The target is the G:T/U mismatch-specific DNA glycosylase from Nitrospirota.

Target sequence: MTKQPLLPDHLRPELNIVFVGINPGRRSAELGHHYAGHSNRFWKLIYDANLVPEPLSYRDDGRLPEWGLGLTNLVSRSTASMASLTLQDYATSRLVLMEKILRYRPRVVALLGMTLYPILFPLEPKQAGRKPGPQPTTLCDATIVLLPNPSGRNASYPYHSMLEAFRTLTPWAKSGLKSRP

Starting nanobody (VHH) binder, numbered sequentially along the chain: EVQLVESGGGLVQPGGSLTLSCAASGFPFMAYYMAWYRQAPGKKRELVAGISYSGITNYMDSVKGRFTISRDNAKNSVYLQMNSLRAEDTAVYYCATLSFTGTRVPRESQFRLWGQGTLVTVSS

The two are predicted to dock like this:
């Protein structure tokens, strides 16, 4: 009977970077905080990439807009496994995400997971979206940056490779974090 | 499943009017740049009109003031209202789109999806 609570977005108009995950993990949905999984590397990565000025935990997710960063997911429904997400989940959720991007107009949409690219850009050639980093495709004027899924279970991207990918976001980071170039 | 379908072409007299429609399916239409191209026999395909996701329009010079592009995101459709038609407007008209884009007019090579075309003949 009781519906599982949705993980709240942390969005404001015209943020520098909005991170888009695939869907909330179980622990994240239970705690009401983004990237709360024990092995998730998101919080360490954004600190090591100089996107935030201090080490943060999932409890600080609501503070990210202070540094021009936002958080949302493609699919709002939490599952224990990605295998339970359907093609219908993705099709419906694309429209909702597009409406959010149109409403909030971020400068960058950072996709957290290589699989998000073909889901969001079905008209692009199959060879597109094979490398992390900025993509030639825009979404309602937002630059698309494609990043590996920061889960610690992502064996395809060791930490240093994932950090290099996150560092491609630096041109859009809020300027008050370091002395000006 | 992902497609654009044009309709509304036909035979019309000079000075007449015609409305072309393009129905989109299988992609999130509201975020897409939509365009009408045309190709007369023996000629290069040319951009006629475009409309951004936000409603910003662009027209080729020879159709300004005579043609109007519009979109209806609730119906996943784009339209081309053609008034004061001339014989030189005779062509196959194509609806086209690309992946998400900004407000700038895309180059023809950036368009990923094209309709089958609808023939407009302007003749007495």
């Amino acid at each position: 009977m009781t519906k599982q609570p949705l993980l709240p977005d942390h969005l404001r108009p015209e943020l520098n970077i909005v991170f888009v995950g695939i869907n909330p993990g179980r622990r994240s949905a239970e705690l009401g905080h983004h990237y709360a999984g024990h092995s998730n590397r998101f919080w360490k990565l954004i600190y090591d990439a100089n996107l935030v000025p201090e080490p943060l935990s999932y409890r600080d997710d609501g503070r990210l807009p202070e540094w021009g960063l936002g958080l949302t997911n493609l699919v709002s429904r939490s599952t224990a496994s990605m295998a339970s997400l359907t093609l219908q989940d993705y099709a419906t959720s694309r429209l909702v995400l597009m409406e959010k991007i149109l409403r909030y107009r971020p400068r960058v949409v950072a996709l957290l997971g290589m699989t998000l690219y073909p889901i969001l850009f079905p008209l692009e050639p199959k060879q597109a979206g094979r490398k992390p980093g900025p993509q030639p495709t825009t979404l309602c004027d937002a630059t698309i940056v494609l990043l590996p899924n920061p889960s610690g279970r992502n064996a395809s991207y060791p930490y240093h490779s994932m950090l290099e990918a996150f560092r491609t976001l630096t041109p859009w980071a809020k300027s008050g974090l370091k002395s000006r170039p | 499943e992902v497609q654009l379908v044009e309709s509304g072409g036909g035979l019309v007299q000079p000075g007449g009017s015609l409305t072309l429609s393009c129905a989109a399916s299988g992609f999130p239409f509201m975020a897409y740049y939509m365009a009408w191209y045309r190709q007369a026999p023996g000629k290069k395909r040319e951009l006629v009109a475009g409309i951004s996701y936000s409603g910003i329009t662009n027209y080729m010079d020879s159709v300004k003031g005579r043609f109007t592009i519009s979109r209806d995101n609730a119906k996943n459709s784009v339209y081309l209202q053609m008034n004061s038609l001339r014989a030189e407007d005779t062509a196959v008209y194509y609806c086209a789109t690309l992946s998400f884009t900004g407000t700038r007019v895309p180059r023809e090579s950036q368009f990923r999806l094209w309709g089958q075309g609808t023939l407009v003949t302007v003749s007495s």

All structures here are computer models, and every effect on binding is predicted from them rather than measured.

## Variant 1: Y32S, Y53V, G102A

Mutating all three binder CDRs with Y32S, Y53V and G102A is predicted to be very harmful. In the starting design, which is the first parent, binder Y53 lies against target L102, C140 and D141 and hydrogen-bonds to R105, D141 and the C140 backbone. Binder Y32 covers target L123, and the G102 backbone bonds to target T138. The variant cannot be placed reliably, so the loss of two aromatic rings is only a plausible cause.

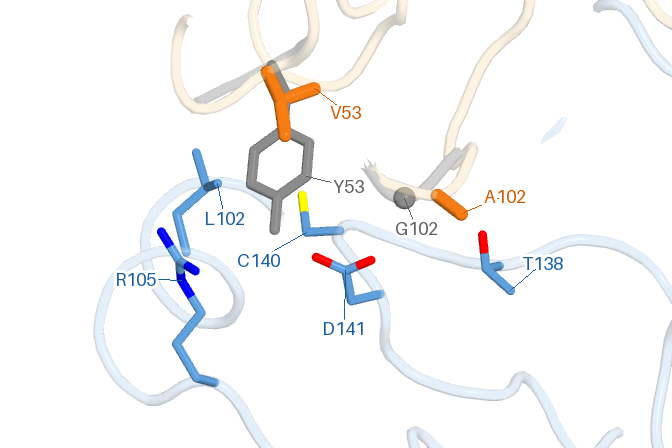
Y53V and G102A, overlaid on the parent pose near target L102, R105, T138, C140 and D141, with old side chains gray, new ones orange and target residues blue. Dashes in these pictures mark polar contacts in a single prediction; the discussion ignores those that don't recur across predictions.

## Variant 2: A31T, F100Y, T101S

A31T in CDR1 with F100Y and T101S in CDR3 is predicted to be harmless, but brings no gain and is not kept. The binder shifts, and position 31, which touched only target M98, also reaches A91, R94 and L95, with hydrogen bonds to R94. Binder S101 meets target M98, while Y100 stays peripheral. These gains may be offset as binder P28 and M30 leave target M98.

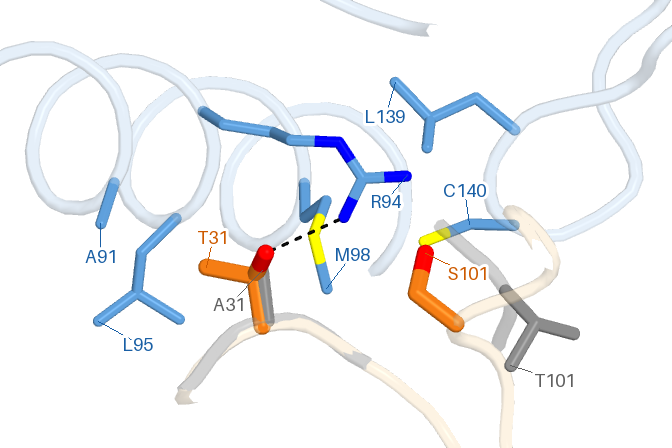
A31T and T101S near target A91, R94, L95 and M98, with the parent overlaid on the new pose.

## Variant 3: M30I

The CDR1 mutation M30I is predicted to be neutral. Methionine spans target M98, E99 and L102 along a helix, whereas the shorter, branched isoleucine reaches only M98. The lost contacts apparently contribute little, and the parent stays unchanged.

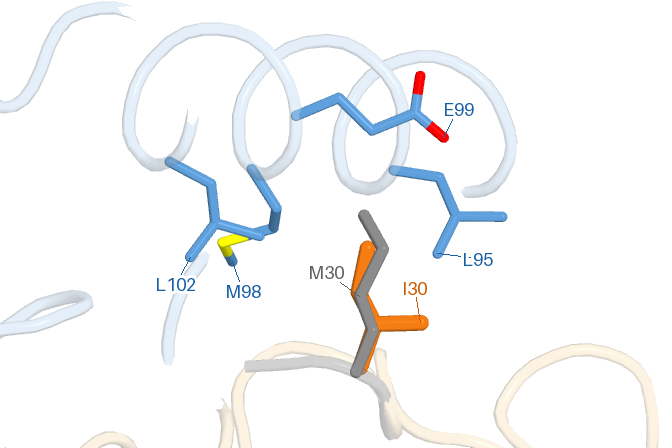
M30I beside target L95, M98, E99 and L102.

## Variant 4: A31R, Y32F, S99G

Together, A31R, Y32F and S99G are predicted to be strongly harmful. In the parent, binder A31 touches target M98, Y32 touches target L123, and S99 hydrogen-bonds to target E124. No dependable pose emerges for the variant. A bulky charge beside the methionine or the loss of either hydroxyl could be responsible.

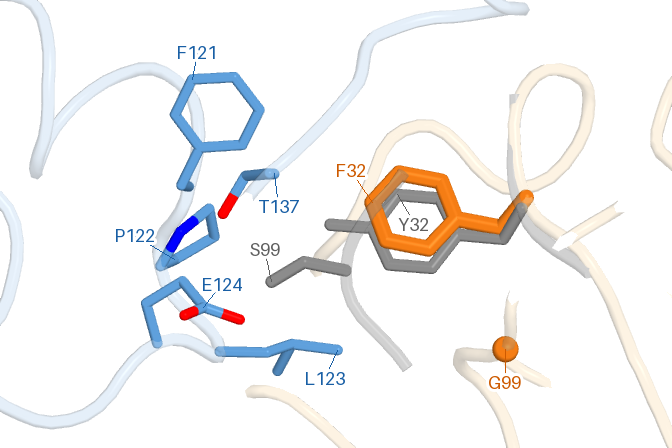
S99G and Y32F, overlaid on the parent pose near target F121, P122, L123 and E124.

## Variant 5: L98G

Removing a CDR3 side chain with L98G is predicted to be harmless, with no advantage over the parent. Leucine and glycine both merely graze target L123. Elsewhere, binder F27 gains contact with that leucine while binder M30 loses target L102, an apparently even exchange. The variant is not adopted.

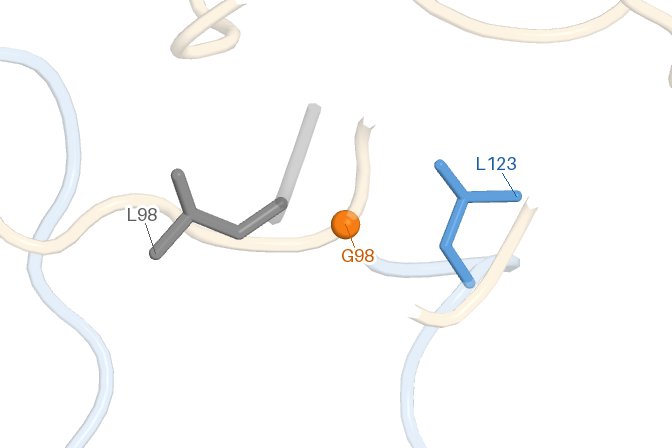
L98G beside target L123.

## Variant 6: M30Y, Y53M, F100I

The combination M30Y, Y53M and F100I is predicted to be very harmful. The parent's M30 and Y53 both lean on target L102, while its F100 only brushes target T137 and T138. Methionine cannot reproduce the hydrogen bonds of a tyrosine hydroxyl, which may matter, but the variant's placement is too uncertain to show what is lost.

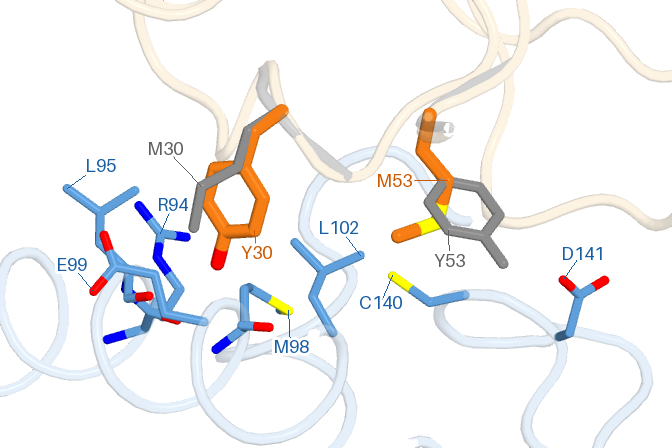
Y53M and M30Y, overlaid on the parent pose near target M98, E99, L102, C140 and D141.

## Variant 7: F100W, T103H, R112I

A harmful effect is predicted for the CDR3 mutations F100W, T103H and R112I. In the parent, binder R112 rests on target L123 and forms a salt bridge with E124, and the binder's T103 backbone bonds to target D141. Isoleucine cannot make that salt bridge, although without a trustworthy pose its effect cannot be separated from those of the two new rings.

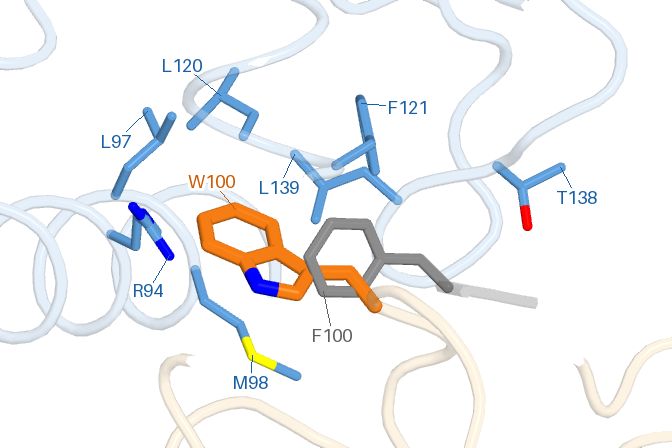
F100W near target R94, M98, L120, F121 and L139.

## Variant 8: L98G, F100Y, T101S

Combining L98G, F100Y and T101S in CDR3 is predicted to be very helpful, and this variant becomes the parent. The binder shifts, and where F100 was peripheral, Y100 settles among target R94, M98, L120, F121 and L139. It hydrogen-bonds to the target L120 backbone, and its main chain pairs with that of target C140. Tyrosine suits such a site, offering a ring to nonpolar side chains and a hydroxyl to a polar backbone.

Binder G98 still only grazes target L123, and S101 has no lasting contact. Binder F27 gains target L123, P28 moves from target M98 to R94, and Y53 picks up target M98 as binder M30 leaves it. L98G was neutral alone, as were F100Y and T101S alongside A31T, so the gain seems to depend on context. Glycine may let the loop seat the tyrosine, or T31 may have obstructed it.

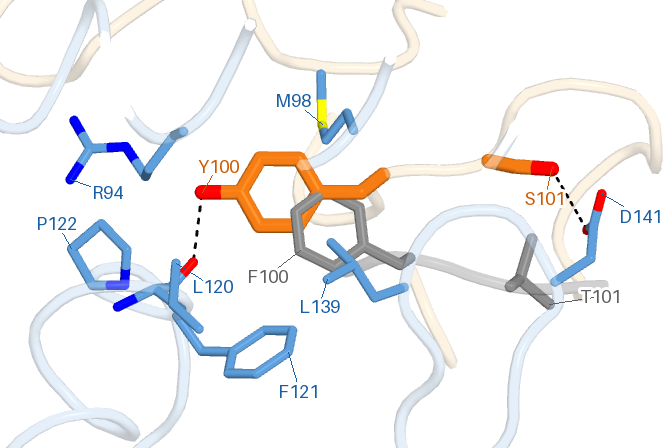
F100Y and T101S with target R94, M98, L120, F121 and L139.

## Variant 9: S54R

In CDR2, S54R is predicted to be helpful and is carried forward into the parent. Serine makes no consistent contact, whereas the long, positively charged arginine forms a salt bridge with target E99. The benefit probably comes from adding this charge pair at a previously unused position.

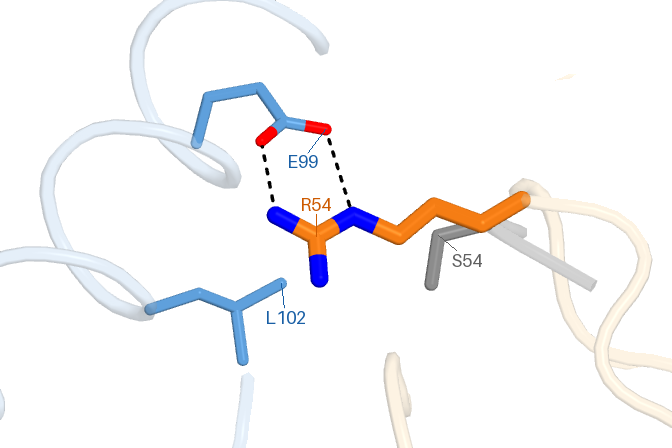
S54R beside target E99 and L102.

## Variant 10: R104Y

R104Y, in CDR3, is predicted to be harmful. The parent's arginine forms a salt bridge with target D141. Tyrosine instead lies against target C140 and D141 and hydrogen-bonds to the D141 backbone. Complementing the aspartate's charge appears to be worth more than these neutral contacts, and R104 stays.

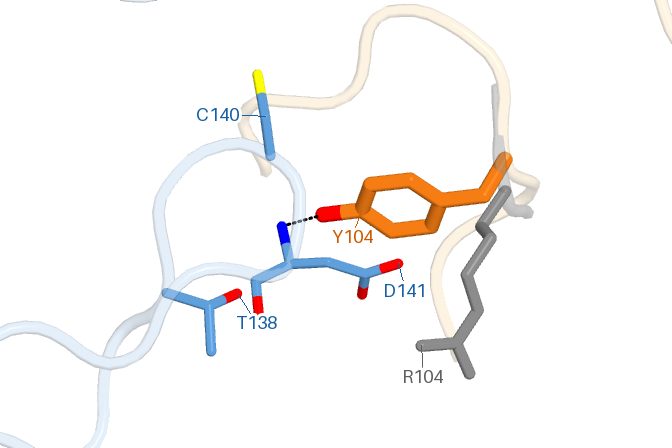
R104Y beside target T138, C140 and D141.

## Variant 11: Y32M, Y100V, G102I

The prediction for Y32M, Y100V and G102I is strongly harmful. Binder V100 touches only target T137, giving up the tyrosine's pocket and hydrogen bonds. Binder M32 scarcely reaches target L123, and I102 loses glycine's faint contacts. As the pose shifts, binder P28 and M30 return to target M98. The vacated pocket is a likely contributor, though this variant does not isolate it.

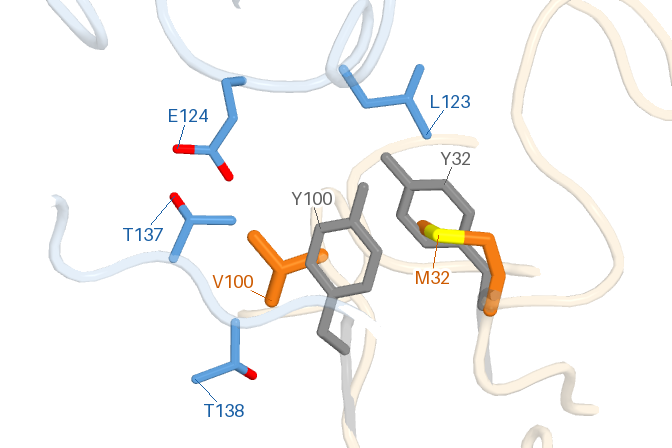
Y100V and Y32M near target L123, E124, T137 and T138, with the parent overlaid on the new pose.

## Variant 12: P28V, Y32V, Y100H

P28V, Y32V and Y100H are jointly predicted to be very harmful. Neither valine holds a contact, whereas binder P28 met target R94 and P122, and Y32 met target L123. Binder H100 trades the pocket for contact and a hydrogen bond with target T138. The shifted pose adds bonds from binder T103 to target D141, which evidently do not compensate.

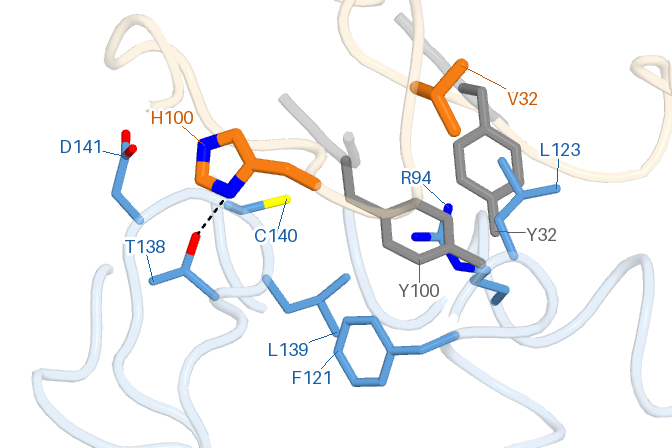
Y100H and Y32V near target R94, F121, L123, T138 and L139.

## Variant 13: Y100L

On its own, Y100L is predicted to be very harmful. Leucine keeps only the contact with target F121 and makes neither hydrogen bond. Binder A31 also loses target R94, and binder R112 loses target L123. This single mutation isolates the importance of Y100 and suggests that hydrophobicity is not enough without tyrosine's reach and hydroxyl.

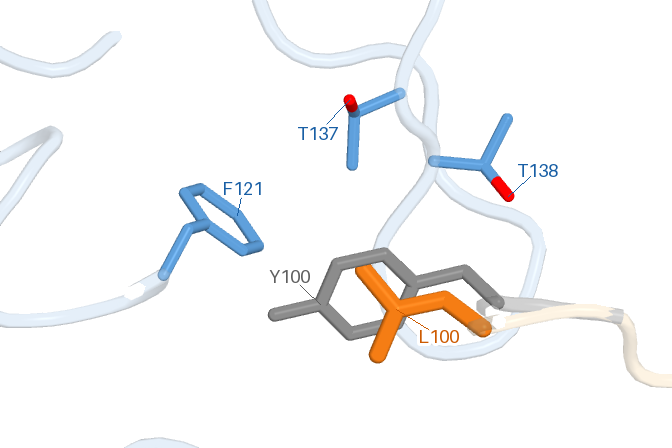
Y100L near target F121, T137 and T138, with the parent overlaid on the new pose.

## Variant 14: T97Y

At the base of CDR3, T97Y is predicted to be severely harmful. Threonine just brushes target L123, and tyrosine finds no stable partner. The binder moves, bringing its V2 onto target L123 but taking P28 off target P122 and Y100 off target R94 and M98. The large ring may act indirectly, by disturbing how the loop presents Y100.

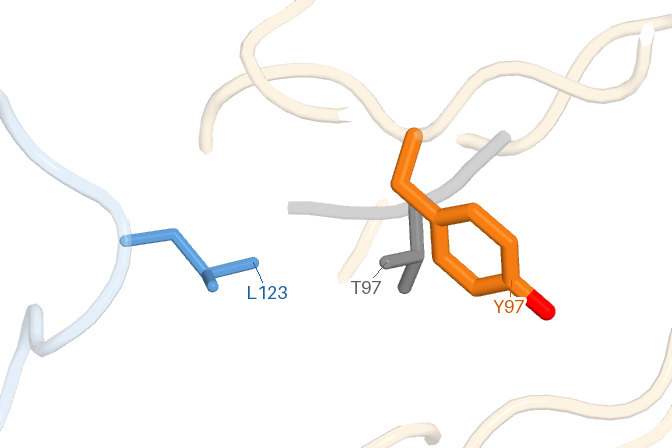
T97Y near target L123.

## Variant 15: F27I, P28E, A31Q

Changing CDR1 with F27I, P28E and A31Q is predicted to be very harmful. The local contacts look reasonable: I27 retains target L123, E28 replaces proline's contacts with a salt bridge to target R94, and position 31 moves from target R94 to M98 and L139. However, the pose shifts, separating binder Y100 from target R94 and M98, and binder Y53 from target E99. These losses probably outweigh the new charge pair.

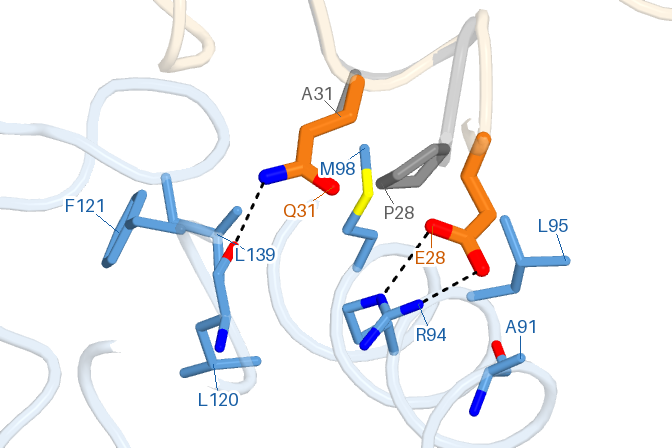
A31Q and P28E near target R94, L95, M98 and L139, with the parent overlaid on the new pose.

## Variant 16: Y53L

A large harmful effect is predicted for Y53L in CDR2. The parent's tyrosine stretches across target L95, M98, E99 and L102 and hydrogen-bonds to E99, while leucine reaches only M98. This helix face appears to need a broad side chain with a polar tip.

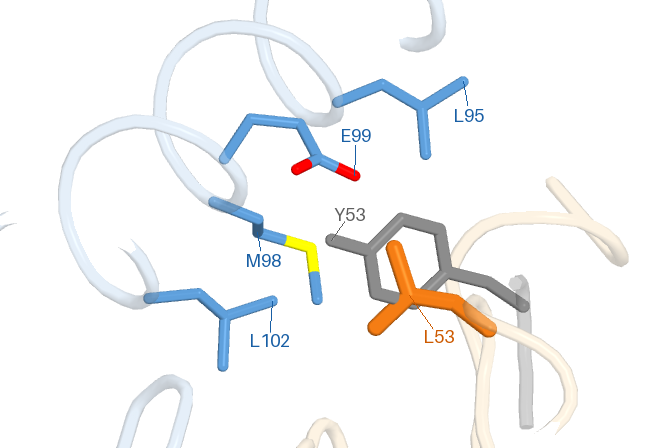
Y53L against target L95, M98, E99 and L102.

## Variant 17: Y53N, G98K, Y100H

Y53N with G98K and Y100H is predicted to be strongly harmful. The mutations remove the binder tyrosines that cover the target helix and fill the adjoining pocket, and put a long, charged side chain in place of glycine. No reliable pose is obtained, but the outcome agrees with the single mutations at 53 and 100.

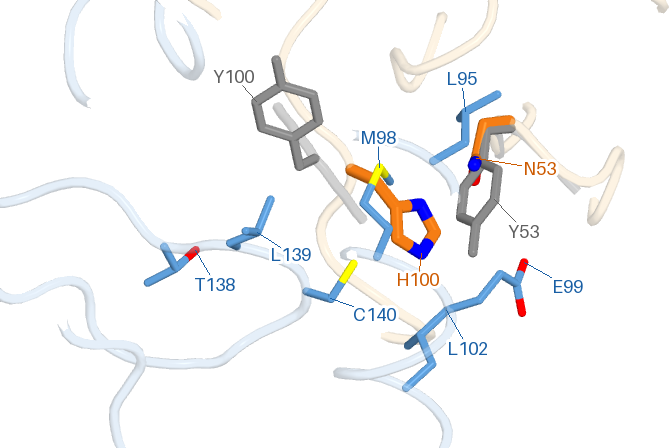
Y100H and Y53N, overlaid on the parent pose near target L95, M98, E99, L102, L139 and C140.

## Variant 18: A31M

In CDR1, A31M is predicted to be very harmful. Methionine keeps alanine's contact with target R94 and adds L95, but binder Y100 loses its own contact with that arginine. A long side chain here may crowd the tyrosine's site, although so small a change in contacts does not fully explain the size of the effect.

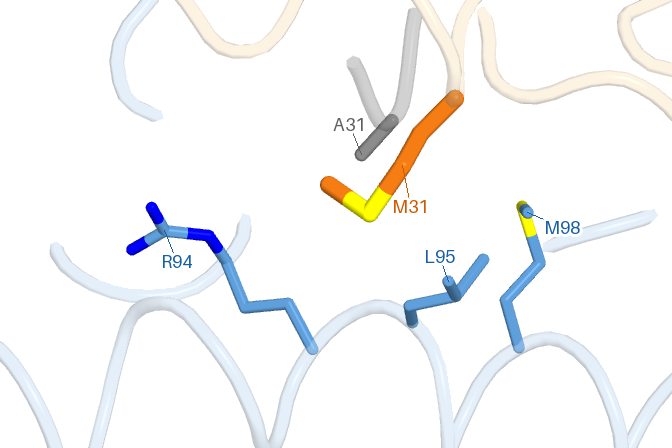
A31M beside target R94, L95 and M98.

## Final design and target preferences

The best design is variant 9, which carries S54R, L98G, F100Y and T101S. Its interface is modelled with confidence, and it is predicted to bind far better than the starting nanobody.

Final sequence: EVQLVESGGGLVQPGGSLTLSCAASGFPFMAYYMAWYRQAPGKKRELVAGISYRGITNYMDSVKGRFTISRDNAKNSVYLQMNSLRAEDTAVYYCATGSYSGTRVPRESQFRLWGQGTLVTVSS

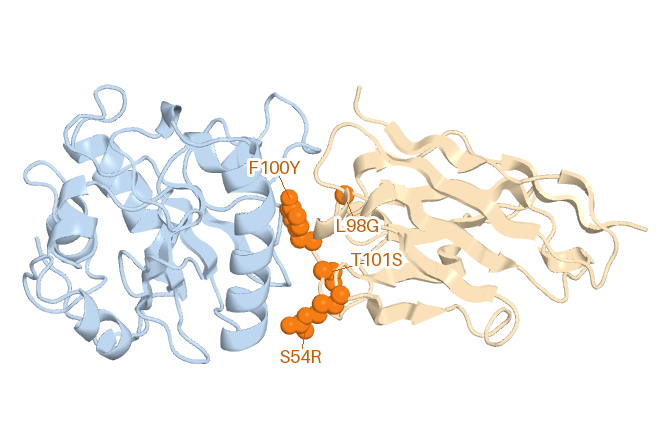
The final complex, with the target pale blue, the binder pale orange and side chains that differ from the start shown as orange spheres.

The predictions favor an interface built on two binder tyrosines. Y100 fills the pocket formed by target R94, M98, L120, F121 and L139 and bonds to the target backbone, while Y53 covers the target helix from L95 to L102 and bonds to E99. Leucine is a poor substitute at either position, suggesting that both need a ring with a hydroxyl. Y100 takes up its pocket in a design that also has G98, S101 and A31, so these small residues are best kept together.

Around this core, the models favor binder arginines opposite target acids: R54 with E99, R104 with D141 and R112 with E124. Single mutations support the first two pairs, while R112 was changed only in combination. Binder F27, Y32, R112 and L113 surround target L123, and P28, M30 and A31 lie along target R94 and L95, although most of these contacts were not tested individually.

The predictions disfavor replacing either anchoring tyrosine, trading the charge at binder position 104 for an aromatic ring, and placing a long side chain at 31 or a bulky one at 97. Extra contacts are not expected to help when they draw Y100 or Y53 away from the target.